# Interface replacements in an antibody Fv against a DUF448 protein

Target, a DUF448 domain-containing protein from an Actinomycetes bacterium (possibly one domain of it): MKAVRTCIGCRSRDERDLLTRVVLAGNTVVVDSSATAPGRGAWVHPTTDCVKNAISRGGLSRSFRRSGPFDSGGLLAHITTEKVEG

Starting antibody Fv: VH: QVQLQQSGPRLVRPSQTLSLTCAISGDSITNEDVQWSWIRQSPSRGLEWLGRTFYFGIWFNDYAVSVKSRITVNPDTSRNQFTLQLNSVTPEDTALYYCAREKDAKTLPPSSYFDYWGQGTLVTVSS VL: QSALTQPASVSGSPGQSITISCTGTSSEIGKGNNVNWYQQHPDKAPKVLLYEVSKRPSGVSSRFSGSKSGNTASLTISGLQAEDQADYHCSSRAIRLTWVFGGGTKLTVL

The predicted pose of the binder on its target:
């Protein structure tokens, strides 16, 4: 049985292998490619819709239990270079 | 009132590039609450979404798998318009082409719909 | 490419109610709420009737209603009028999929 997480962009549950983990360093959203960084993490589909919604619709604030604004530039740049395997 | 006005050639020869332009009035191409799409319609395949461009901090593109190797959708912020380029066309690309605005419905979970459409451009691909 | 299944045609008389179905997969229809309906008169661009299964944009008559059960979404038009004669298209988008459309349904008002 594969681990399942909730995407903070779309609120759907999916296998963790299909999601990208992010963590906070200060107010900077950092992509945790290995999914091993310590601390509170959040999970998001590496798609333009889900990343945009996570940033614009409060998914980051809810998951990290902090008010924004967050520096999400790294997450945005990540999905423009990420190849998603189906 | 948002309006989308299309322009471009209506006859394209096989192997050439189909190019269309969609000019936007009543909204900005950098509106972060919308996405800008191309959709085509043919008798054999009905409506078919091709791709989009949109601005959210940086520019993004999404393309349908069926055309991903041949399509480019480009914004032009200075003219408040966006273009479709479809390379290496064949007669199978003959269709009525629409540009459309995809509006975020601001719901949870998120949803969207195409609320404004251009007038349509019938593009024929033939020798 | 996956396509949503719609009946090719339906018909009804003025004043009657009719329903148009739209069937897809669990990821296209069953699990999600991103199901839309568009009306298209001849030689015109489509116009959105419903979004998110059943919601009406401003200016759309309450005679148009929508629902979903399992993997099938439905558009119901009550009190048919001659002006309702048009093509009707459903669309869907799963989270990781592109937009897909149904093949369209031609409604004839007799």

Binder residues carry the prefix H: (heavy chain) or L: (light chain), and target residues have no prefix. Numbering is sequential along each chain and follows no antibody scheme. All structures and effects on binding came from computation, not from experiment.

The site centered on a target helix bearing Thr48, Asp49, Lys52 and Asn53. CDR-H2 lay against this helix and reached Leu76, Ile79 and Thr80 on a second one. H:Arg52 and L:Arg93 formed salt bridges with Asp49, as did H:Asp104 with Lys52. CDR-H3 also met Asn53 and Arg57, while CDR-L3 extended to Cys10, Asp14 and His45.

## 1. H:Phe56Leu, H:Phe60Ser and L:Arg93Lys

In the starting Fv, the initial working design, H:Phe56 lay against Lys52, Ile55 and Ser56, H:Phe60 covered Thr48, Leu76, Ile79 and Thr80, and L:Arg93 paired with Asp49. Replacing all three was disfavored by the calculation. No reliable binding geometry emerged, and the loss could not be assigned to any one replacement.

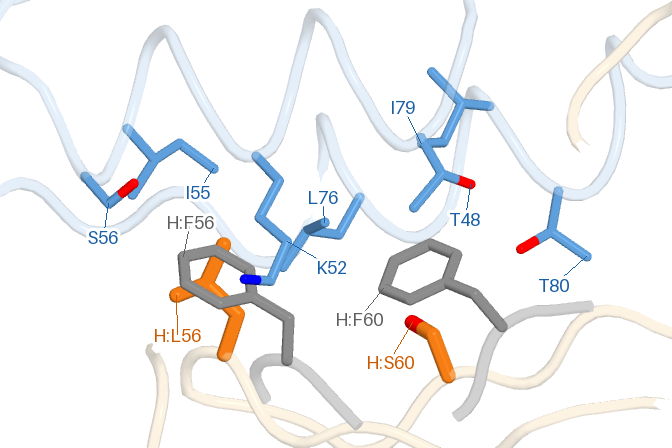
H:Phe56Leu and H:Phe60Ser near Thr48, Lys52, Ile55 and Ile79, with old side chains in gray, new ones in orange and target residues in blue. These views use one predicted model apiece and draw its polar contacts as dashes; the text goes by what most predictions agree on, which may be fewer bonds.

## 2. H:Phe56Thr

Threonine replaced the CDR-H2 ring that rested on Lys52, Ile55 and Ser56. The calculation strongly disfavored this design and could not place it on the target with confidence. A short, partly polar side chain probably could not cover the same stretch of helix.

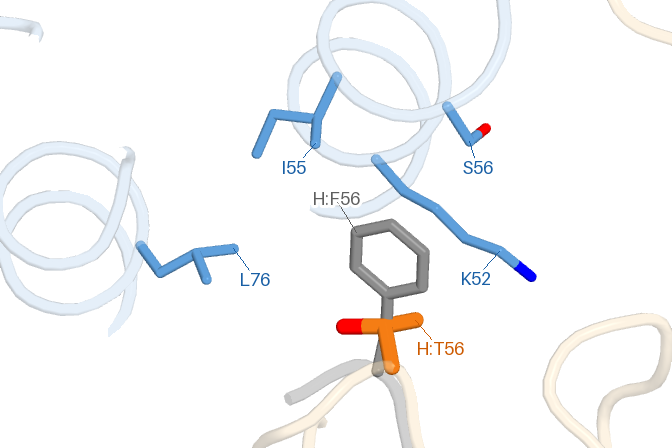
H:Phe56Thr, laid onto the working design's pose, beside Lys52, Ile55, Ser56 and Leu76.

## 3. H:Phe54Asn

H:Phe54, also in CDR-H2, sat against Thr48. Asparagine in its place was disfavored. The new contacts were uncertain, but a small amide would plausibly offer the threonine less nonpolar surface than the ring had.

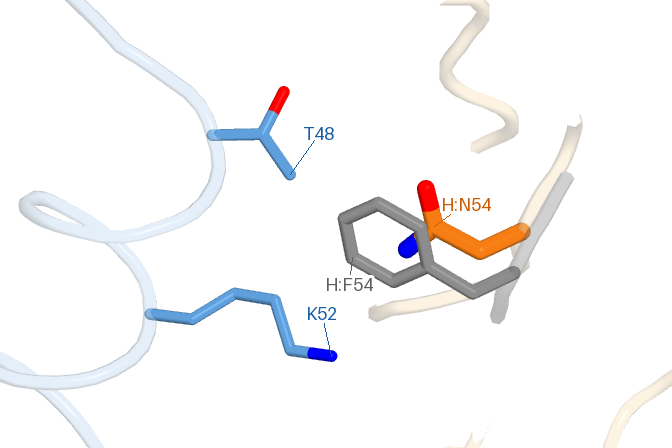
H:Phe54Asn with Thr48 and Lys52.

## 4. L:Arg96Gln

L:Arg96 in CDR-L3 formed a salt bridge with Asp14 and leaned on His45. The change to glutamine was strongly disfavored by the calculation, and the complex was poorly defined. Loss of the positive charge, or of arginine's reach, may have been responsible.

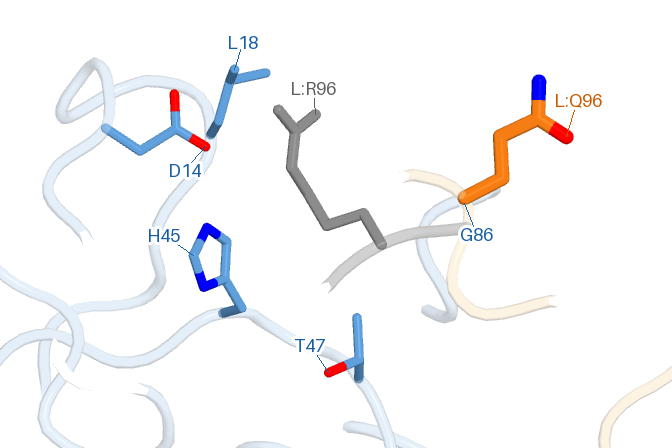
L:Arg96Gln near Asp14, Leu18 and His45.

## 5. H:Phe56Leu, L:Arg93Asn and L:Ile95Val

This design altered the ring on Lys52, Ile55 and Ser56, the light-chain arginine paired with Asp49, and the isoleucine touching Cys10 and His45. The combination was heavily disfavored and gave no dependable pose. It removed a charge and trimmed two nonpolar side chains, any of which could have contributed.

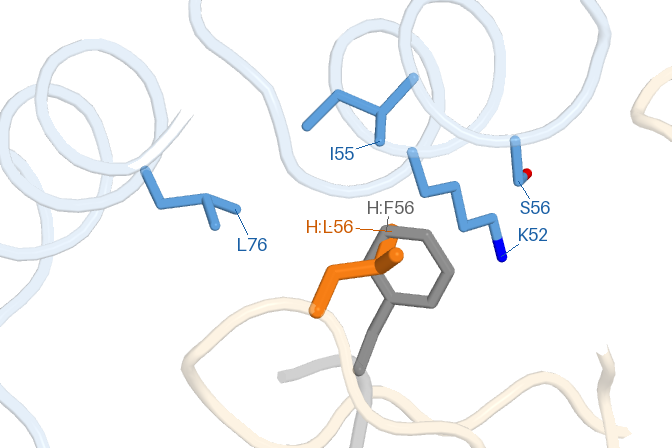
H:Phe56Leu facing Lys52, Ile55, Ser56 and Leu76.

## 6. H:Pro110Ala

H:Pro110 in CDR-H3 contacted Asn53. With alanine there, the design was strongly disfavored, and its placement became uncertain. Proline restricts the backbone, so it may have held the loop in shape as well as providing contact surface.

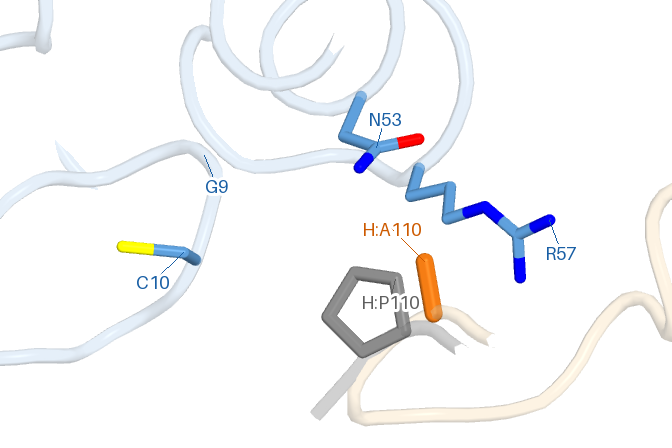
H:Pro110Ala among Gly9, Cys10, Asn53 and Arg57.

## 7. H:Phe60Leu

Leucine replaced the CDR-H2 phenylalanine that spanned Thr48, Leu76, Ile79 and Thr80. The calculation strongly favored this replacement, which gave the new working design.

H:Leu60 retained only Thr48 and Ile79. In CDR-H3, the backbone hydrogen bond of H:Thr107 moved from Arg57 to Asn53, and H:Leu108 and H:Pro109 came against Cys10. The smaller, still hydrophobic side chain may have let the whole Fv settle better, since its own contacts did not explain the gain.

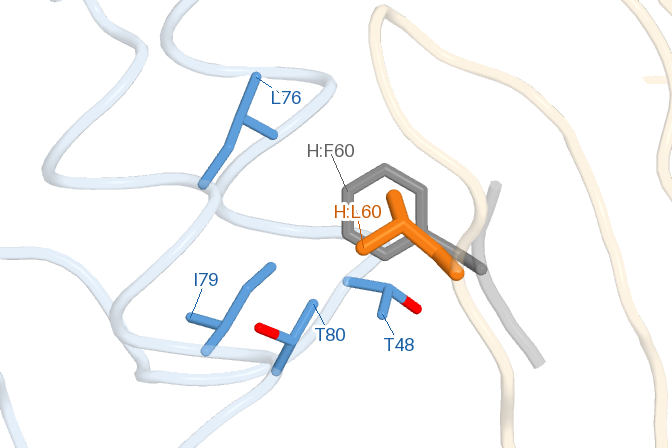
H:Phe60Leu with Thr48, Leu76, Ile79 and Thr80.

## 8. H:Pro110Lys

In the working design, H:Pro110 now nestled against Cys10, Asp49 and Asn53. Lysine was strongly disfavored by the calculation, despite the nearby acidic residue. No trustworthy pose was obtained. Together with the alanine result, this suggested a need for proline's compact, rigid ring.

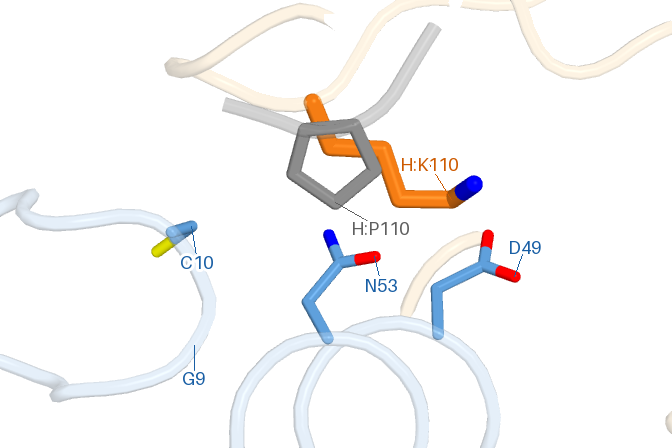
H:Pro110Lys near Gly9, Cys10, Asp49 and Asn53.

## 9. H:Gln35Tyr

H:Gln35 in CDR-H1 only grazed Lys52. Tyrosine was favored and was carried into the working design. It both hydrogen-bonded to Lys52 and lay against it. This probably suited the two parts of a lysine, with a ring for the hydrocarbon stem and a hydroxyl for the charged tip.

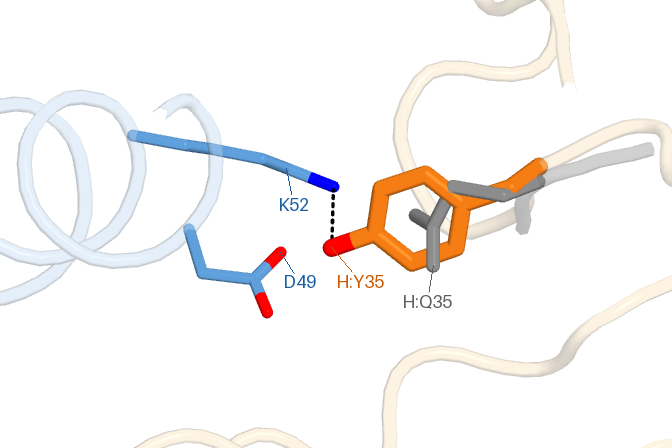
H:Gln35Tyr beside Asp49 and Lys52.

## 10. H:Ile58Lys

H:Ile58 in CDR-H2 made a nonpolar contact with Leu76. The calculation disfavored lysine at this position. The new side chain merely brushed Leu76, Ala77 and Thr80, so a hydrophobic contact appeared to have been given up with no charge pair in return.

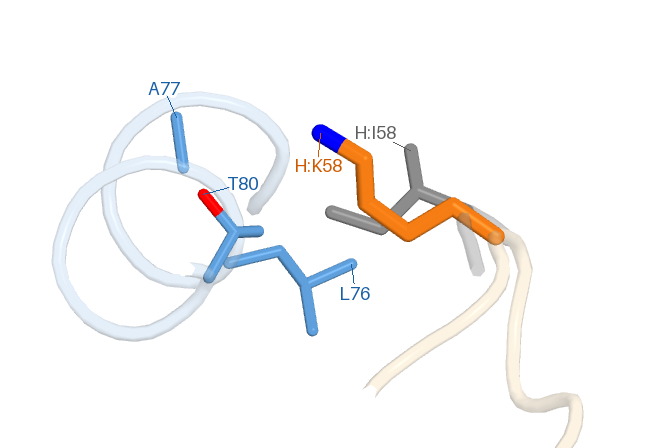
H:Ile58Lys next to Leu76, Ala77 and Thr80.

## 11. H:Ile58Arg, H:Asp104Lys and L:Arg93Trp

H:Ile58 touched Leu76, while H:Asp104 and L:Arg93 formed salt bridges with Lys52 and Asp49, respectively. Their joint replacement was strongly disfavored, leaving no well-defined complex. Removing two charge pairs and putting a positive charge near Lys52 were plausible causes, although the individual effects were not separated.

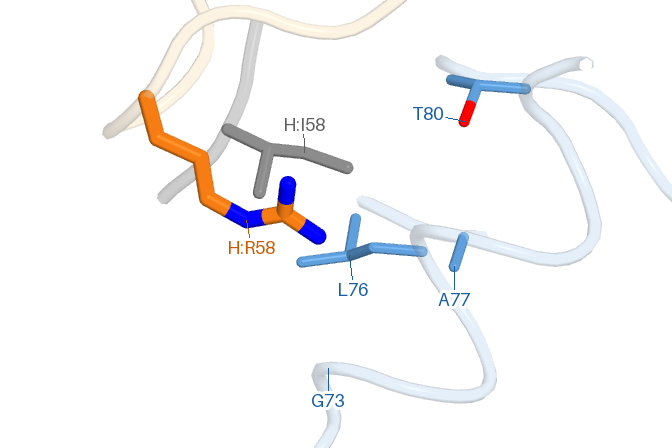
H:Ile58Arg with Gly73, Leu76, Ala77 and Thr80.

## 12. H:Gly57Gln, H:Pro109Arg and L:Thr98Gly

H:Pro109 in CDR-H3 rested on Cys10, whereas H:Gly57 in CDR-H2 and L:Thr98 in CDR-L3 had no consistent contact with the target. The calculation favored the set, and all three replacements entered the working design.

H:Gln57 reached Leu76. H:Arg109 lay along Arg11 and hydrogen-bonded to Ser12 and the Cys10 backbone, while L:Gly98 made marginal contact with Gly86. H:Leu108 lost its contact with Cys10 and gained a backbone hydrogen bond to Asn53. The longer side chains may have helped by extending the interface, but no single replacement could be credited.

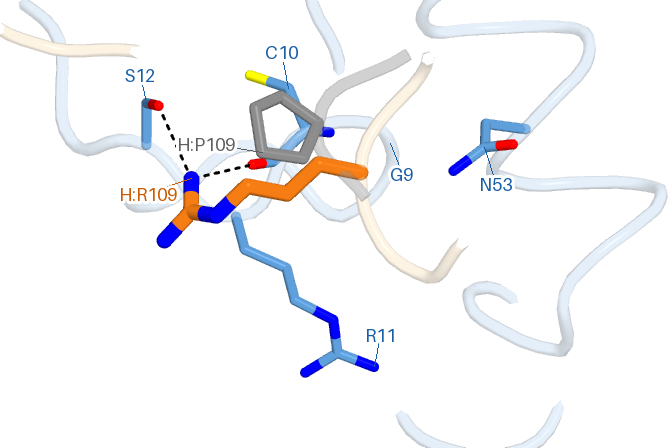
H:Pro109Arg near Cys10, Arg11, Ser12 and Asn53.

## 13. H:Phe56Asp

By this stage H:Phe56 covered Leu76 as well as Lys52, Ile55 and Ser56. Aspartate was strongly disfavored by the calculation. It kept only the Lys52 contact, H:Tyr35 lost its hydrogen bond to that lysine, and H:Leu60 left Thr48. A regained salt bridge between L:Arg96 and Asp14 did not compensate. As with threonine, a small polar group seemed a poor match for this largely nonpolar patch.

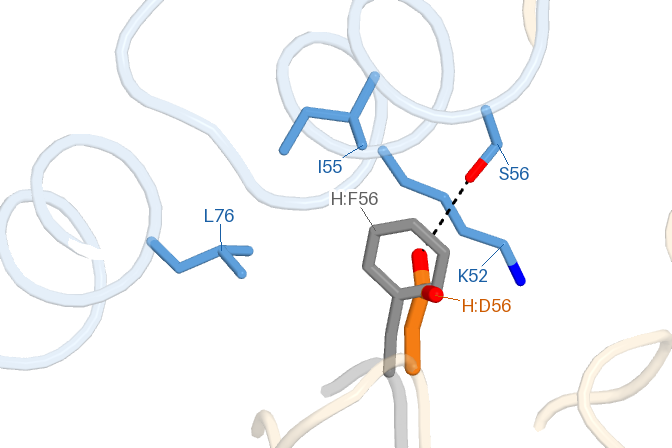
H:Phe56Asp facing Lys52, Ile55, Ser56 and Leu76.

## 14. H:Phe54His

Histidine replaced the phenyl ring that sat on Thr48. The calculation disfavored this design by a wide margin.

H:His54 still touched Thr48 and added both packing and a hydrogen bond with Lys52. Elsewhere, H:Leu60 picked up Ile79 and L:Arg96 picked up His45. However, H:Tyr35 lost both interactions with Lys52, and H:Arg52 lost its hydrogen bond to Thr48. A polar residue here may have disturbed the surrounding network, which would also fit the asparagine result.

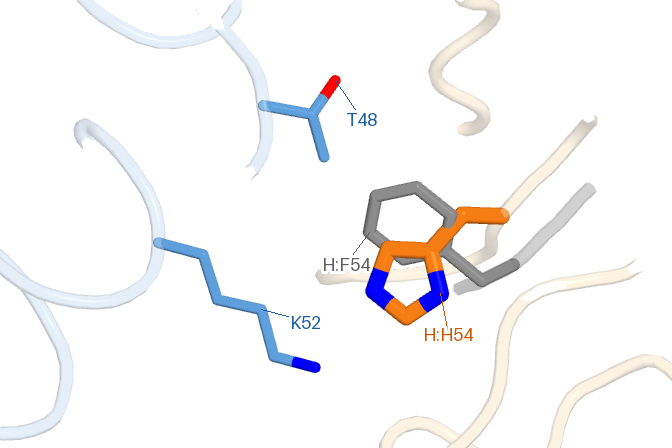
H:Phe54His with Thr48 and Lys52.

## 15. L:Leu97Ile

L:Leu97 in CDR-L3 made no lasting contact with the target. Isoleucine was neither favored nor disfavored to any clear degree, so the working design kept leucine. The new side chain only skimmed Gly86, consistent with a conservative change at the edge of the site.

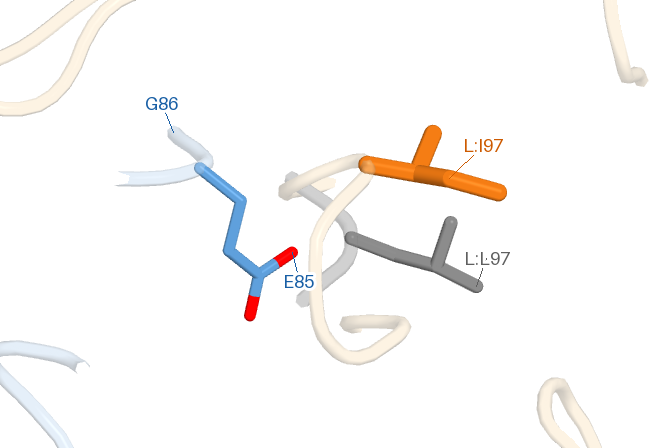
L:Leu97Ile near Glu85 and Gly86.

## 16. H:Asp33Ser

H:Asp33 in CDR-H1 had only a glancing contact with Lys52. The calculation was essentially indifferent to serine, and the replacement was not retained. H:Ser33 had no regular target contact, although H:Leu60 gained one with Ile79. The aspartate had probably contributed little to holding the lysine.

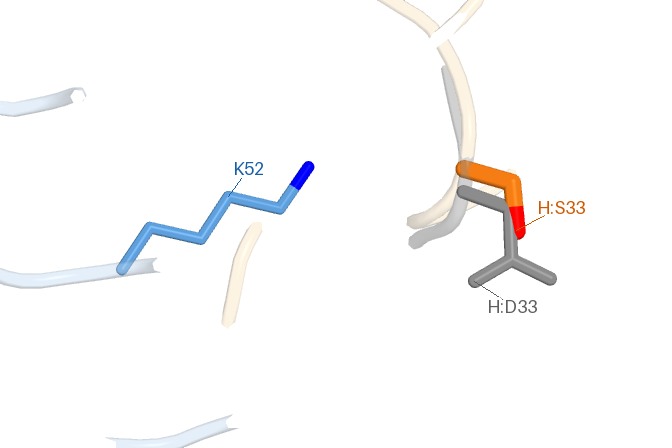
H:Asp33Ser beside Lys52.

## Final design

Design 12 was the best of the series. It carried H:Gln35Tyr, H:Gly57Gln, H:Phe60Leu, H:Pro109Arg and L:Thr98Gly, was strongly favored over the starting Fv, and had a confidently predicted interface.

Final sequence: VH: QVQLQQSGPRLVRPSQTLSLTCAISGDSITNEDVYWSWIRQSPSRGLEWLGRTFYFQIWLNDYAVSVKSRITVNPDTSRNQFTLQLNSVTPEDTALYYCAREKDAKTLRPSSYFDYWGQGTLVTVSS VL: QSALTQPASVSGSPGQSITISCTGTSSEIGKGNNVNWYQQHPDKAPKVLLYEVSKRPSGVSSRFSGSKSGNTASLTISGLQAEDQADYHCSSRAIRLGWVFGGGTKLTVL

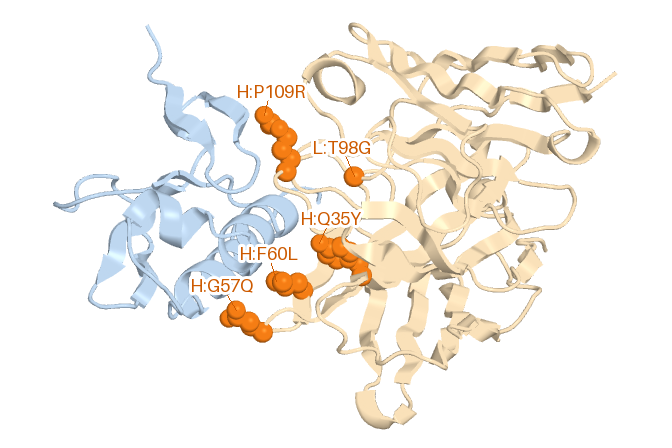
The final complex, with the target in pale blue, the binder in pale orange and side chains that differ from the start as orange spheres.

## What the target wants from a binder

The predictions favored a hydrophobic CDR-H2 face against the two helices: phenylalanine at H:54 on Thr48, phenylalanine at H:56 across Lys52, Ile55, Ser56 and Leu76, and isoleucine at H:58 on Leu76. Bigger was not always better, since leucine was much preferred to phenylalanine at H:60.

Around this face, the favored designs met Lys52 with H:Asp104 and H:Tyr35, and Asp49 with H:Arg52 and L:Arg93, although these salt bridges were never tested singly. Proline was preferred at H:110. So was arginine at L:96, which in the final model bonded to the Leu18 backbone instead of Asp14. H:Gln57, H:Arg109 and L:Gly98 were supported only as a group, while the peripheral H:33 and L:97 each tolerated the one change tried.

The predictions argued against polar or charged side chains at H:54, H:56 and H:58, even where a new bond to Lys52 looked possible, and against giving up H:Pro110 or L:Arg96.